Mutating a minibinder against gamma-glutamylcyclotransferase

The target is gamma-glutamylcyclotransferase from Paracoccaceae.

Target sequence: MKQVLVFAYGLDLHPEEIGKLCPSAKPLARASARGWRIGFFGHSRVWDGAEESLIPDPDAHVPGVIYALAPSEAEMLEAARGVKLNGTGRYFHTPIDVVTEDGLSLGAVALIKTERRAERPPSRPYRDRIAEGARLHGLDPDYIAALAALPATEPAYPVPMAIQLPIFAGSCC

Starting binder sequence: NNETDEERFERIIKAQRKVARKLNKAFKAYMKEVYGKKETDEAEAARLLALIYEYARQYNALLAKQ

The predicted pose of the binder on its target:
Amino acid sequence: MKQVLVFAYGLDLHPEEIGKLCPSAKPLARASARGWRIGFFGHSRVWDGAEESLIPDPDAHVPGVIYALAPSEAEMLEAARGVKLNGTGRYFHTPIDVVTEDGLSLGAVALIKTERRAERPPSRPYRDRIAEGARLHGLDPDYIAALAALPATEPAYPVPMAIQLPIFAGSCC
Amino acid sequence: NNETDEERFERIIKAQRKVARKLNKAFKAYMKEVYGKKETDEAEAARLLALIYEYARQYNALLAKQ
Repeated sequence: MKQVLVFAYGLDLHPEEIGKLCPSAKPLARASARGWRIGFFGHSRVWDGAEESLIPDPDAHVPGVIYALAPSEAEMLEAARGVKLNGTGRYFHTPIDVVTEDGLSLGAVALIKTERRAERPPSRPYRDRIAEGARLHGLDPDYIAALAALPATEPAYPVPMAIQLPIFAGSCC
Repeated sequence: NNETDEERFERIIKAQRKVARKLNKAFKAYMKEVYGKKETDEAEAARLLALIYEYARQYNALLAKQ
């Protein structure tokens, strides 16, 4: 079966989070995006805080996971993360070169923020959700500790916030 | 050089969106060639992949200017 490789480095690391959208998602390998760092931008109303992006940084790397997704599930994931094909969304898809733990270089799709003017903290539950996803995949413990230590804010209301759904939104995954 | 910061940002955003459309067009063509056909034309797939990466480079360069 044909599959799309997606490099997950943020919320989608968490099996429960990606599984809501992509029930047949399979983690293929732990990998690293060399020449990038993670940063947080914008504001998610659901989580009351900023959301992750990759940022070019020649002295850094971002550990993550390559997921193999069915094409329809990759489209659903992108839509749910606010990718719009005309570039007007919260995220946009881009190829990225990653290196697996075994040293294999692969191209995968990553989602990056379309606006990165000012870095802002994630909410603590969001940051912690990303760190838990990293832990569940056995990513580098020093990286997980660094994620858990990132500045974060306390949400002003319970998160993730329950959003009143249209009748069809809950059925699209 | 008489641009305001907001005018500069909007100019960069418009340029990003133009590159995003080209990148997405190349992505769709690549996916059709690799996943939509029984036999992939490897030279065309390689050409499309190179275009995708070039447009991604341009997109990230624009993001860095924000």

All structures and outcomes here come from computation, and none has been measured in an experiment.

What does F27→S/N60→Y do to the starting binder? Predicted affinity is far lower, so the starting design remains the parent, the best design so far. F27 in helix 1 rests against target H93 and V109, while N60 in helix 2 grazes target W36, T94 and I112. The variant cannot be placed reliably, and either the lost ring or the added bulk could be responsible.

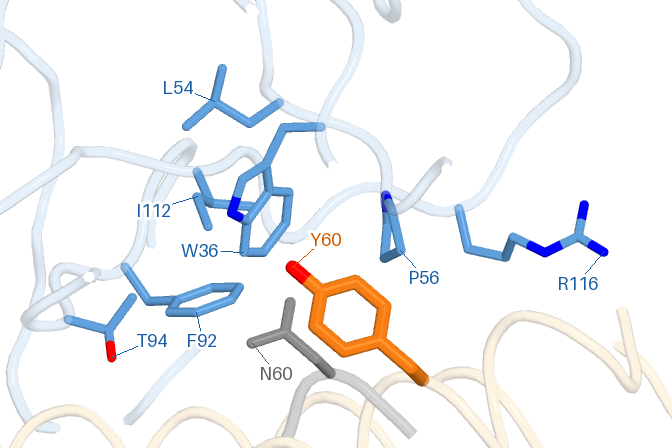
N60→Y near target W36, F92, T94 and I112, with the old side chain gray, the new one orange and target residues blue. Dashes in these pictures mark polar contacts in a single prediction; only those that persist from model to model count as bonds in the text.

How does N24→Y fare in helix 1? It is strongly disfavored by the calculation and is dropped. N24 touches target L85 and hydrogen-bonds to target H93. Tyrosine contacts both, plus target F92, but loses the bond, suggesting that a small polar group matters more here than extra surface.

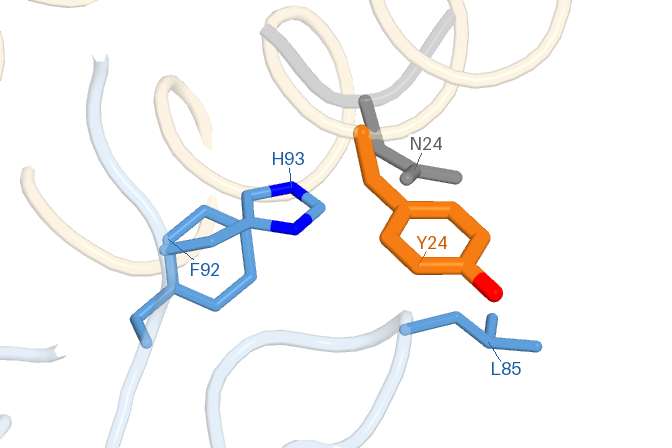
N24→Y with target L85, F92 and H93.

What follows from R17→Y/Y53→D? The variant is predicted to bind much worse, and the parent stays. R17 in helix 1 lies against target T88, while Y53 in helix 2 covers target P95 and hydrogen-bonds to target D97. No dependable binding arrangement emerges. An aspartate could repel D97, though its effect cannot be separated from that of the new tyrosine.

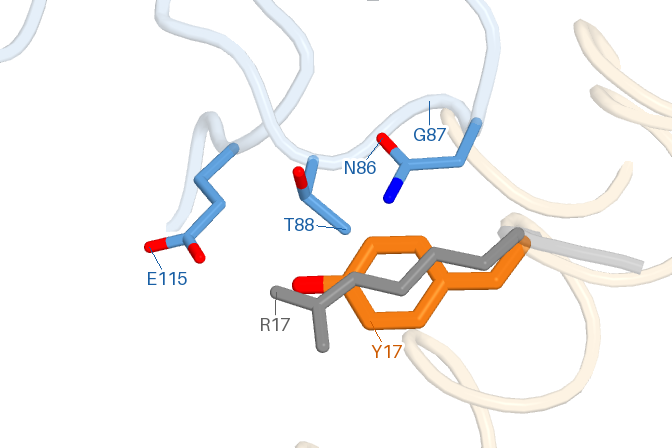
R17→Y with target N86, G87, T88 and E115.

What about Q16→Y/Y59→E? Predicted affinity falls steeply, and neither mutation is kept. Q16 in helix 1 hydrogen-bonds to the backbone of target T114, and Y59 in helix 2 leans on target F92 and I112. The variant's position on the target is uncertain. Removing the amide and putting a charge beside nonpolar residues are both plausible costs.

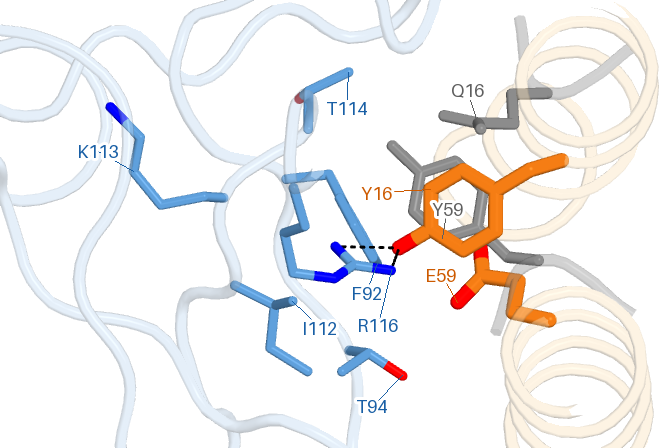
Q16→Y/Y59→E with target F92, I112 and T114.

How does D5→E/F27→Y compare with the parent? It is favored by the calculation and becomes the new parent. Position 5 in helix 1 has no consistent target contact with either acid. Y27 keeps the ring against target H93 but loses target V109. These contacts do not explain the gain, and neither mutation is tested alone.

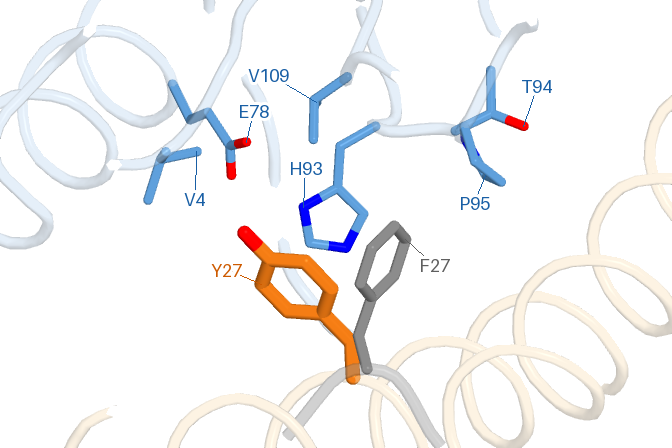
F27→Y with target E78, H93 and V109.

What is the effect of V34→I in helix 1? Predicted affinity is about the same, so valine stays. V34 sits against target K2, whereas I34 hydrogen-bonds to it through the binder's backbone. Such a bond needs no particular side chain, which may be why the extra carbon matters little.

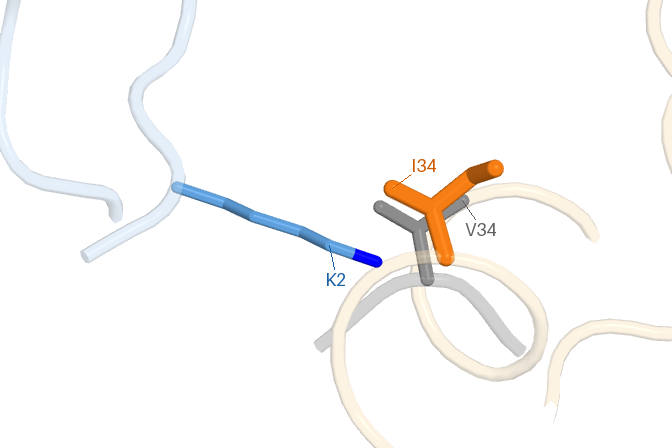
V34→I with target K2.

Where does F9→W/R21→V leave the design? The calculation finds little difference, and the parent is retained. In helix 1, tryptophan meets target E115 and R117 as phenylalanine does, and valine preserves arginine's contact with target N86. Binder Y59 loses target I112 and binder L63 loses target T114, at no apparent net cost.

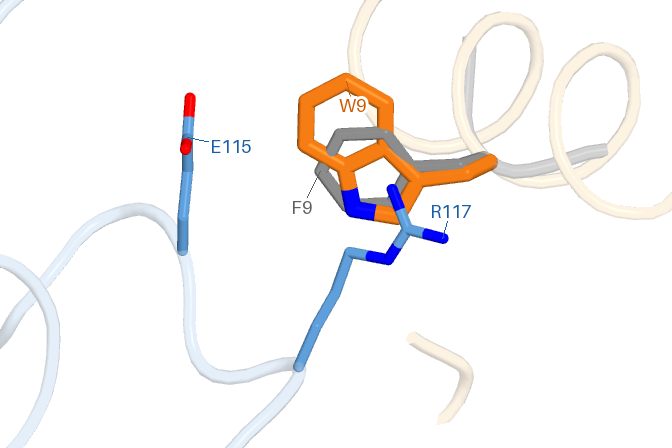
F9→W with target E115 and R117.

What happens with I52→L in helix 2? The variant is predicted to bind worse and is set aside. I52 fits against target P95, which leucine only brushes. The two side chains are equally large and similarly hydrophobic, so isoleucine's branch near the backbone probably gives the better fit to the proline ring.

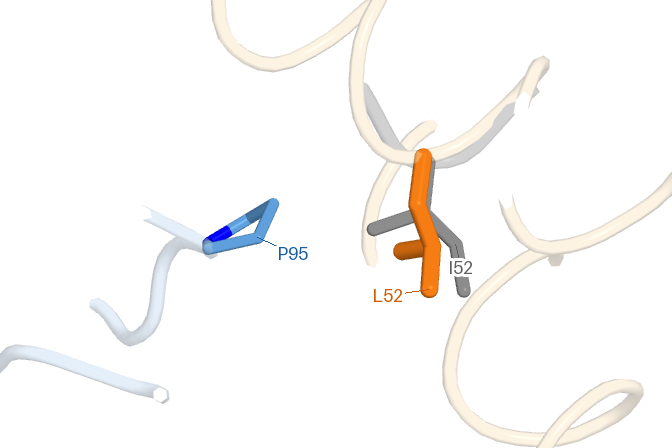
I52→L with target P95.

How does the calculation judge N60→H? Predicted affinity is higher, and this variant becomes the parent. Where asparagine is only loosely in touch, histidine settles against target W36 and T94 and hydrogen-bonds to T94. Binder M31 also reaches target V4. A compact ring with polar nitrogens seems well suited to a spot between an aromatic residue and a threonine.

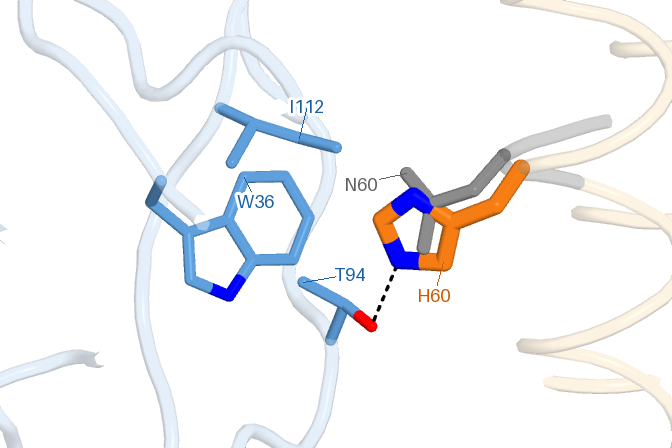
N60→H with target W36, T94 and I112.

What does N24→Y do in this parent? It is disfavored by the calculation, and asparagine stays. N24 now hydrogen-bonds to target H93 and to the backbone of target K84 and L85. Tyrosine retains only its packing against L85. Although binder T40 gains a hydrogen bond to target K2, the loss of the amide's bonds probably outweighs it.

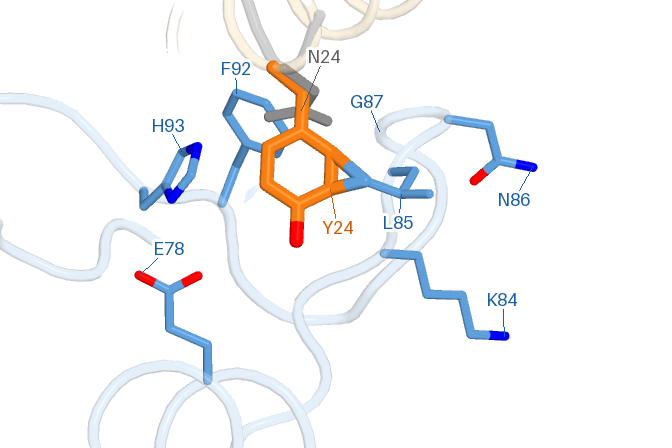
N24→Y with target K84, L85 and H93.

How does F9→I/I13→H turn out in helix 1? Predicted affinity is lower, so both mutations are discarded. I9 keeps target R117 but loses target E115. H13 touches and hydrogen-bonds to E115, which I13 only skims. Contacts also shift elsewhere, with binder M31 leaving target V4. The new bond may not repay the loss of the broad ring at 9, but neither mutation is isolated.

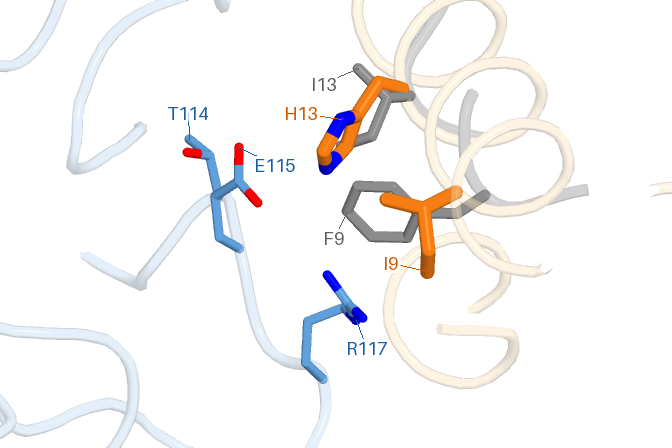
F9→I/I13→H with target T114, E115 and R117.

What comes of Y59→R/H60→L? The variant is predicted to bind far worse and is not kept. R59 still meets target F92. L60 touches target W36 and F92, but leucine cannot replace histidine's hydrogen bond to target T94. Binder A20 and L23 lose F92, and binder Q16 loses its bond to target T114, suggesting that the pair also unsettles helix 1.

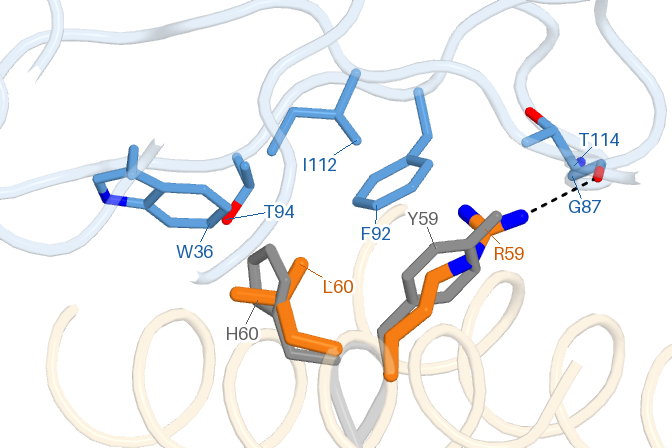
Y59→R/H60→L with target W36, F92 and T94.

What does R21→K change? Predicted affinity is essentially unchanged, and arginine remains. Lysine keeps the contact with target N86 but gives up arginine's hydrogen bond to that residue's backbone. The bond appears dispensable, consistent with the earlier neutral variant containing V21.

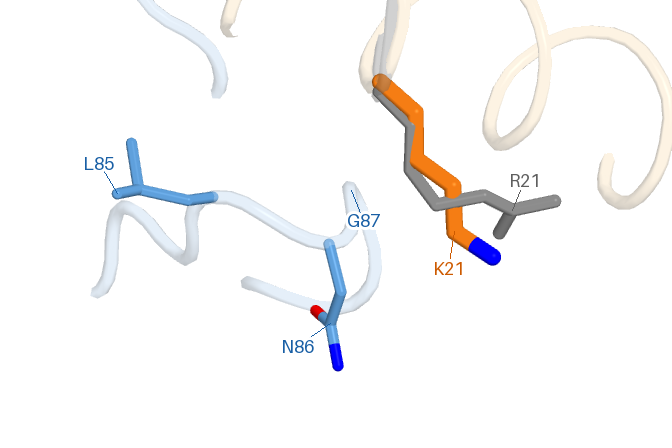
R21→K with target L85, N86 and G87.

How does L23→V/Y53→R perform? It is predicted to bind about as well as the parent, which stays. In helix 1, valine touches target F92 just as leucine does. R53 maintains tyrosine's contact with target P95 and adds a salt bridge to target D97. That bridge may be worth little, or the smaller valine may offset it.

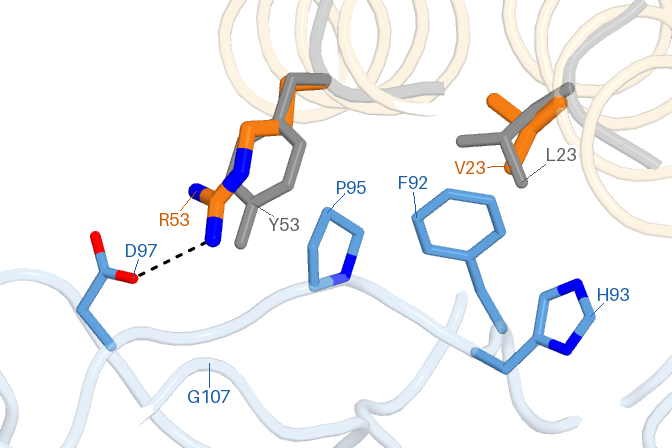
L23→V/Y53→R with target F92, P95 and D97.

What is the result of L23→F? The variant is predicted to bind better and becomes the parent. Leucine reaches only target F92, whereas phenylalanine spans target F92, H93 and P95. Its broad, flat ring probably covers this strand more fully. Elsewhere, binder T40 gains a hydrogen bond to target K2, and binder M31 loosens from target V4.

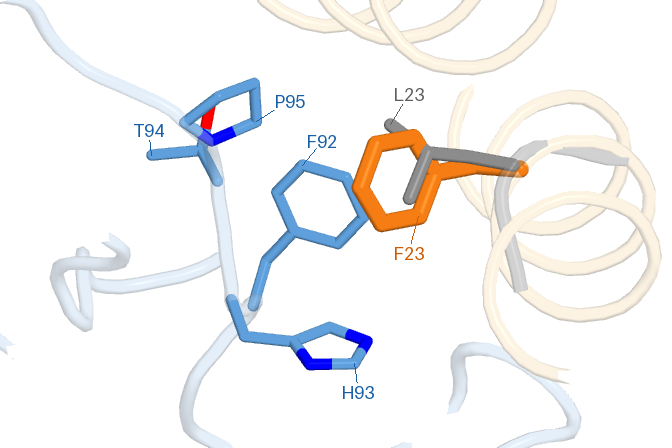
L23→F with target F92, H93 and P95.

What about L63→K in helix 2? It is heavily disfavored by the calculation, so leucine stays. L63 nestles against target T114 and R116, while the variant has no trustworthy modelled placement. Lysine probably sacrifices snug nonpolar contact and brings a positive charge close to the arginine.

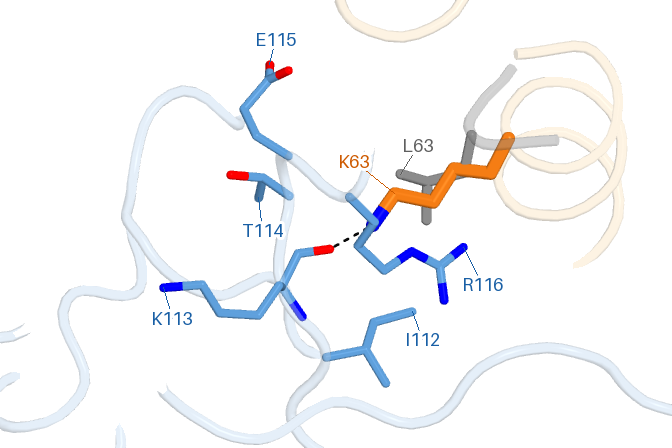
L63→K with target T114, E115 and R116.

How does R17→Q compare? Predicted affinity hardly moves, and the parent is retained. Both side chains lie along target G87 and T88, so this loop does not seem to require a positive charge from the binder.

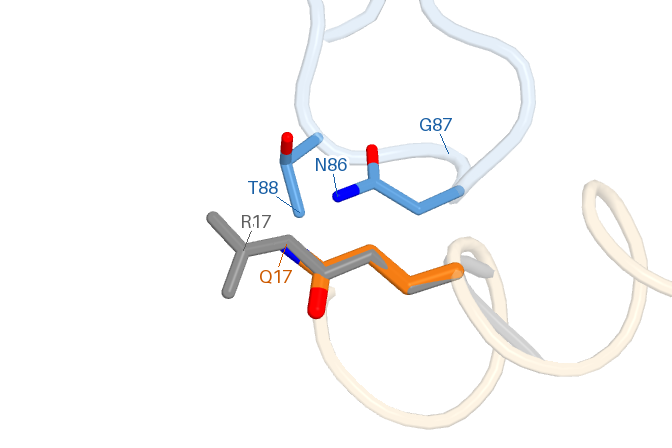
R17→Q with target N86, G87 and T88.

What does M31→L/Y53→F do? The calculation rates it level with the parent, and it is not carried forward. Position 31 in helix 1 remains only faintly in touch with target V4, and F53 covers target P95 as tyrosine does. Other contacts come and go, with binder K28 gaining target L85 and binder I52 losing P95. The hydroxyl at 53 appears unnecessary in this variant.

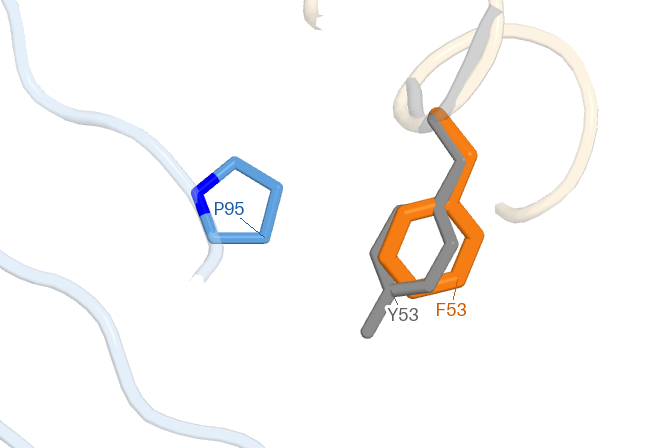
Y53→F with target P95.

The best design overall carries D5→E/L23→F/F27→Y/N60→H. It is predicted to bind far better than the starting design, with a confidently modelled interface.

Final binder sequence: NNETEEERFERIIKAQRKVARKFNKAYKAYMKEVYGKKETDEAEAARLLALIYEYARQYHALLAKQ

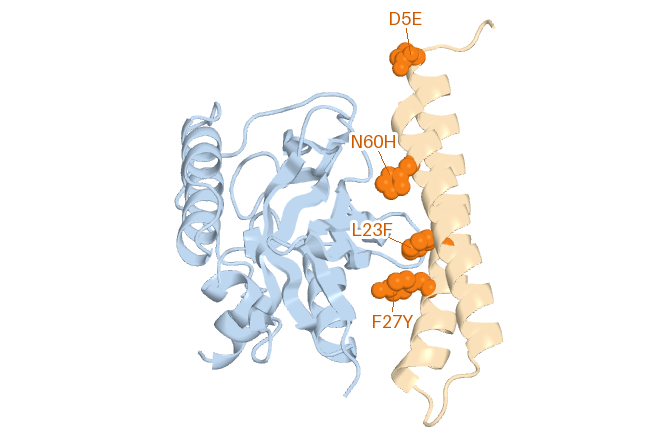
The final complex, with the target pale blue, the binder pale orange and side chains that differ from the start as orange spheres.

The predictions favor a binder that covers the target strand from F92 to P95 with both helices. On the binder, that means phenylalanine at 23, histidine at 60 to meet target W36 and bond to target T94, and isoleucine rather than leucine at 52. The best design also has tyrosines at 27 and 59, against target H93 and F92, though neither is tested alone.

Around this strand, the calculation prefers a small amide at binder position 24, bonding to target H93 and the L85 backbone, and leucine at 63 against target T114 and R116. Binder Q16 and Q66 bond to the backbone of that same target loop, while binder E6 pairs with target R117 beside an aromatic ring at binder position 9. Binder Y35 contacts target K2 to V4. Binder positions 17, 21, 31, 34 and 53 accept some substitutions with little predicted change.

The clearest things to avoid are tyrosine at binder position 24 and lysine at 63. The predictions also argue against pairs of mutations that strip the ring from 9 or 27, put an acid at 53, or put a charge at 59, although the partner mutation may share the blame in each case.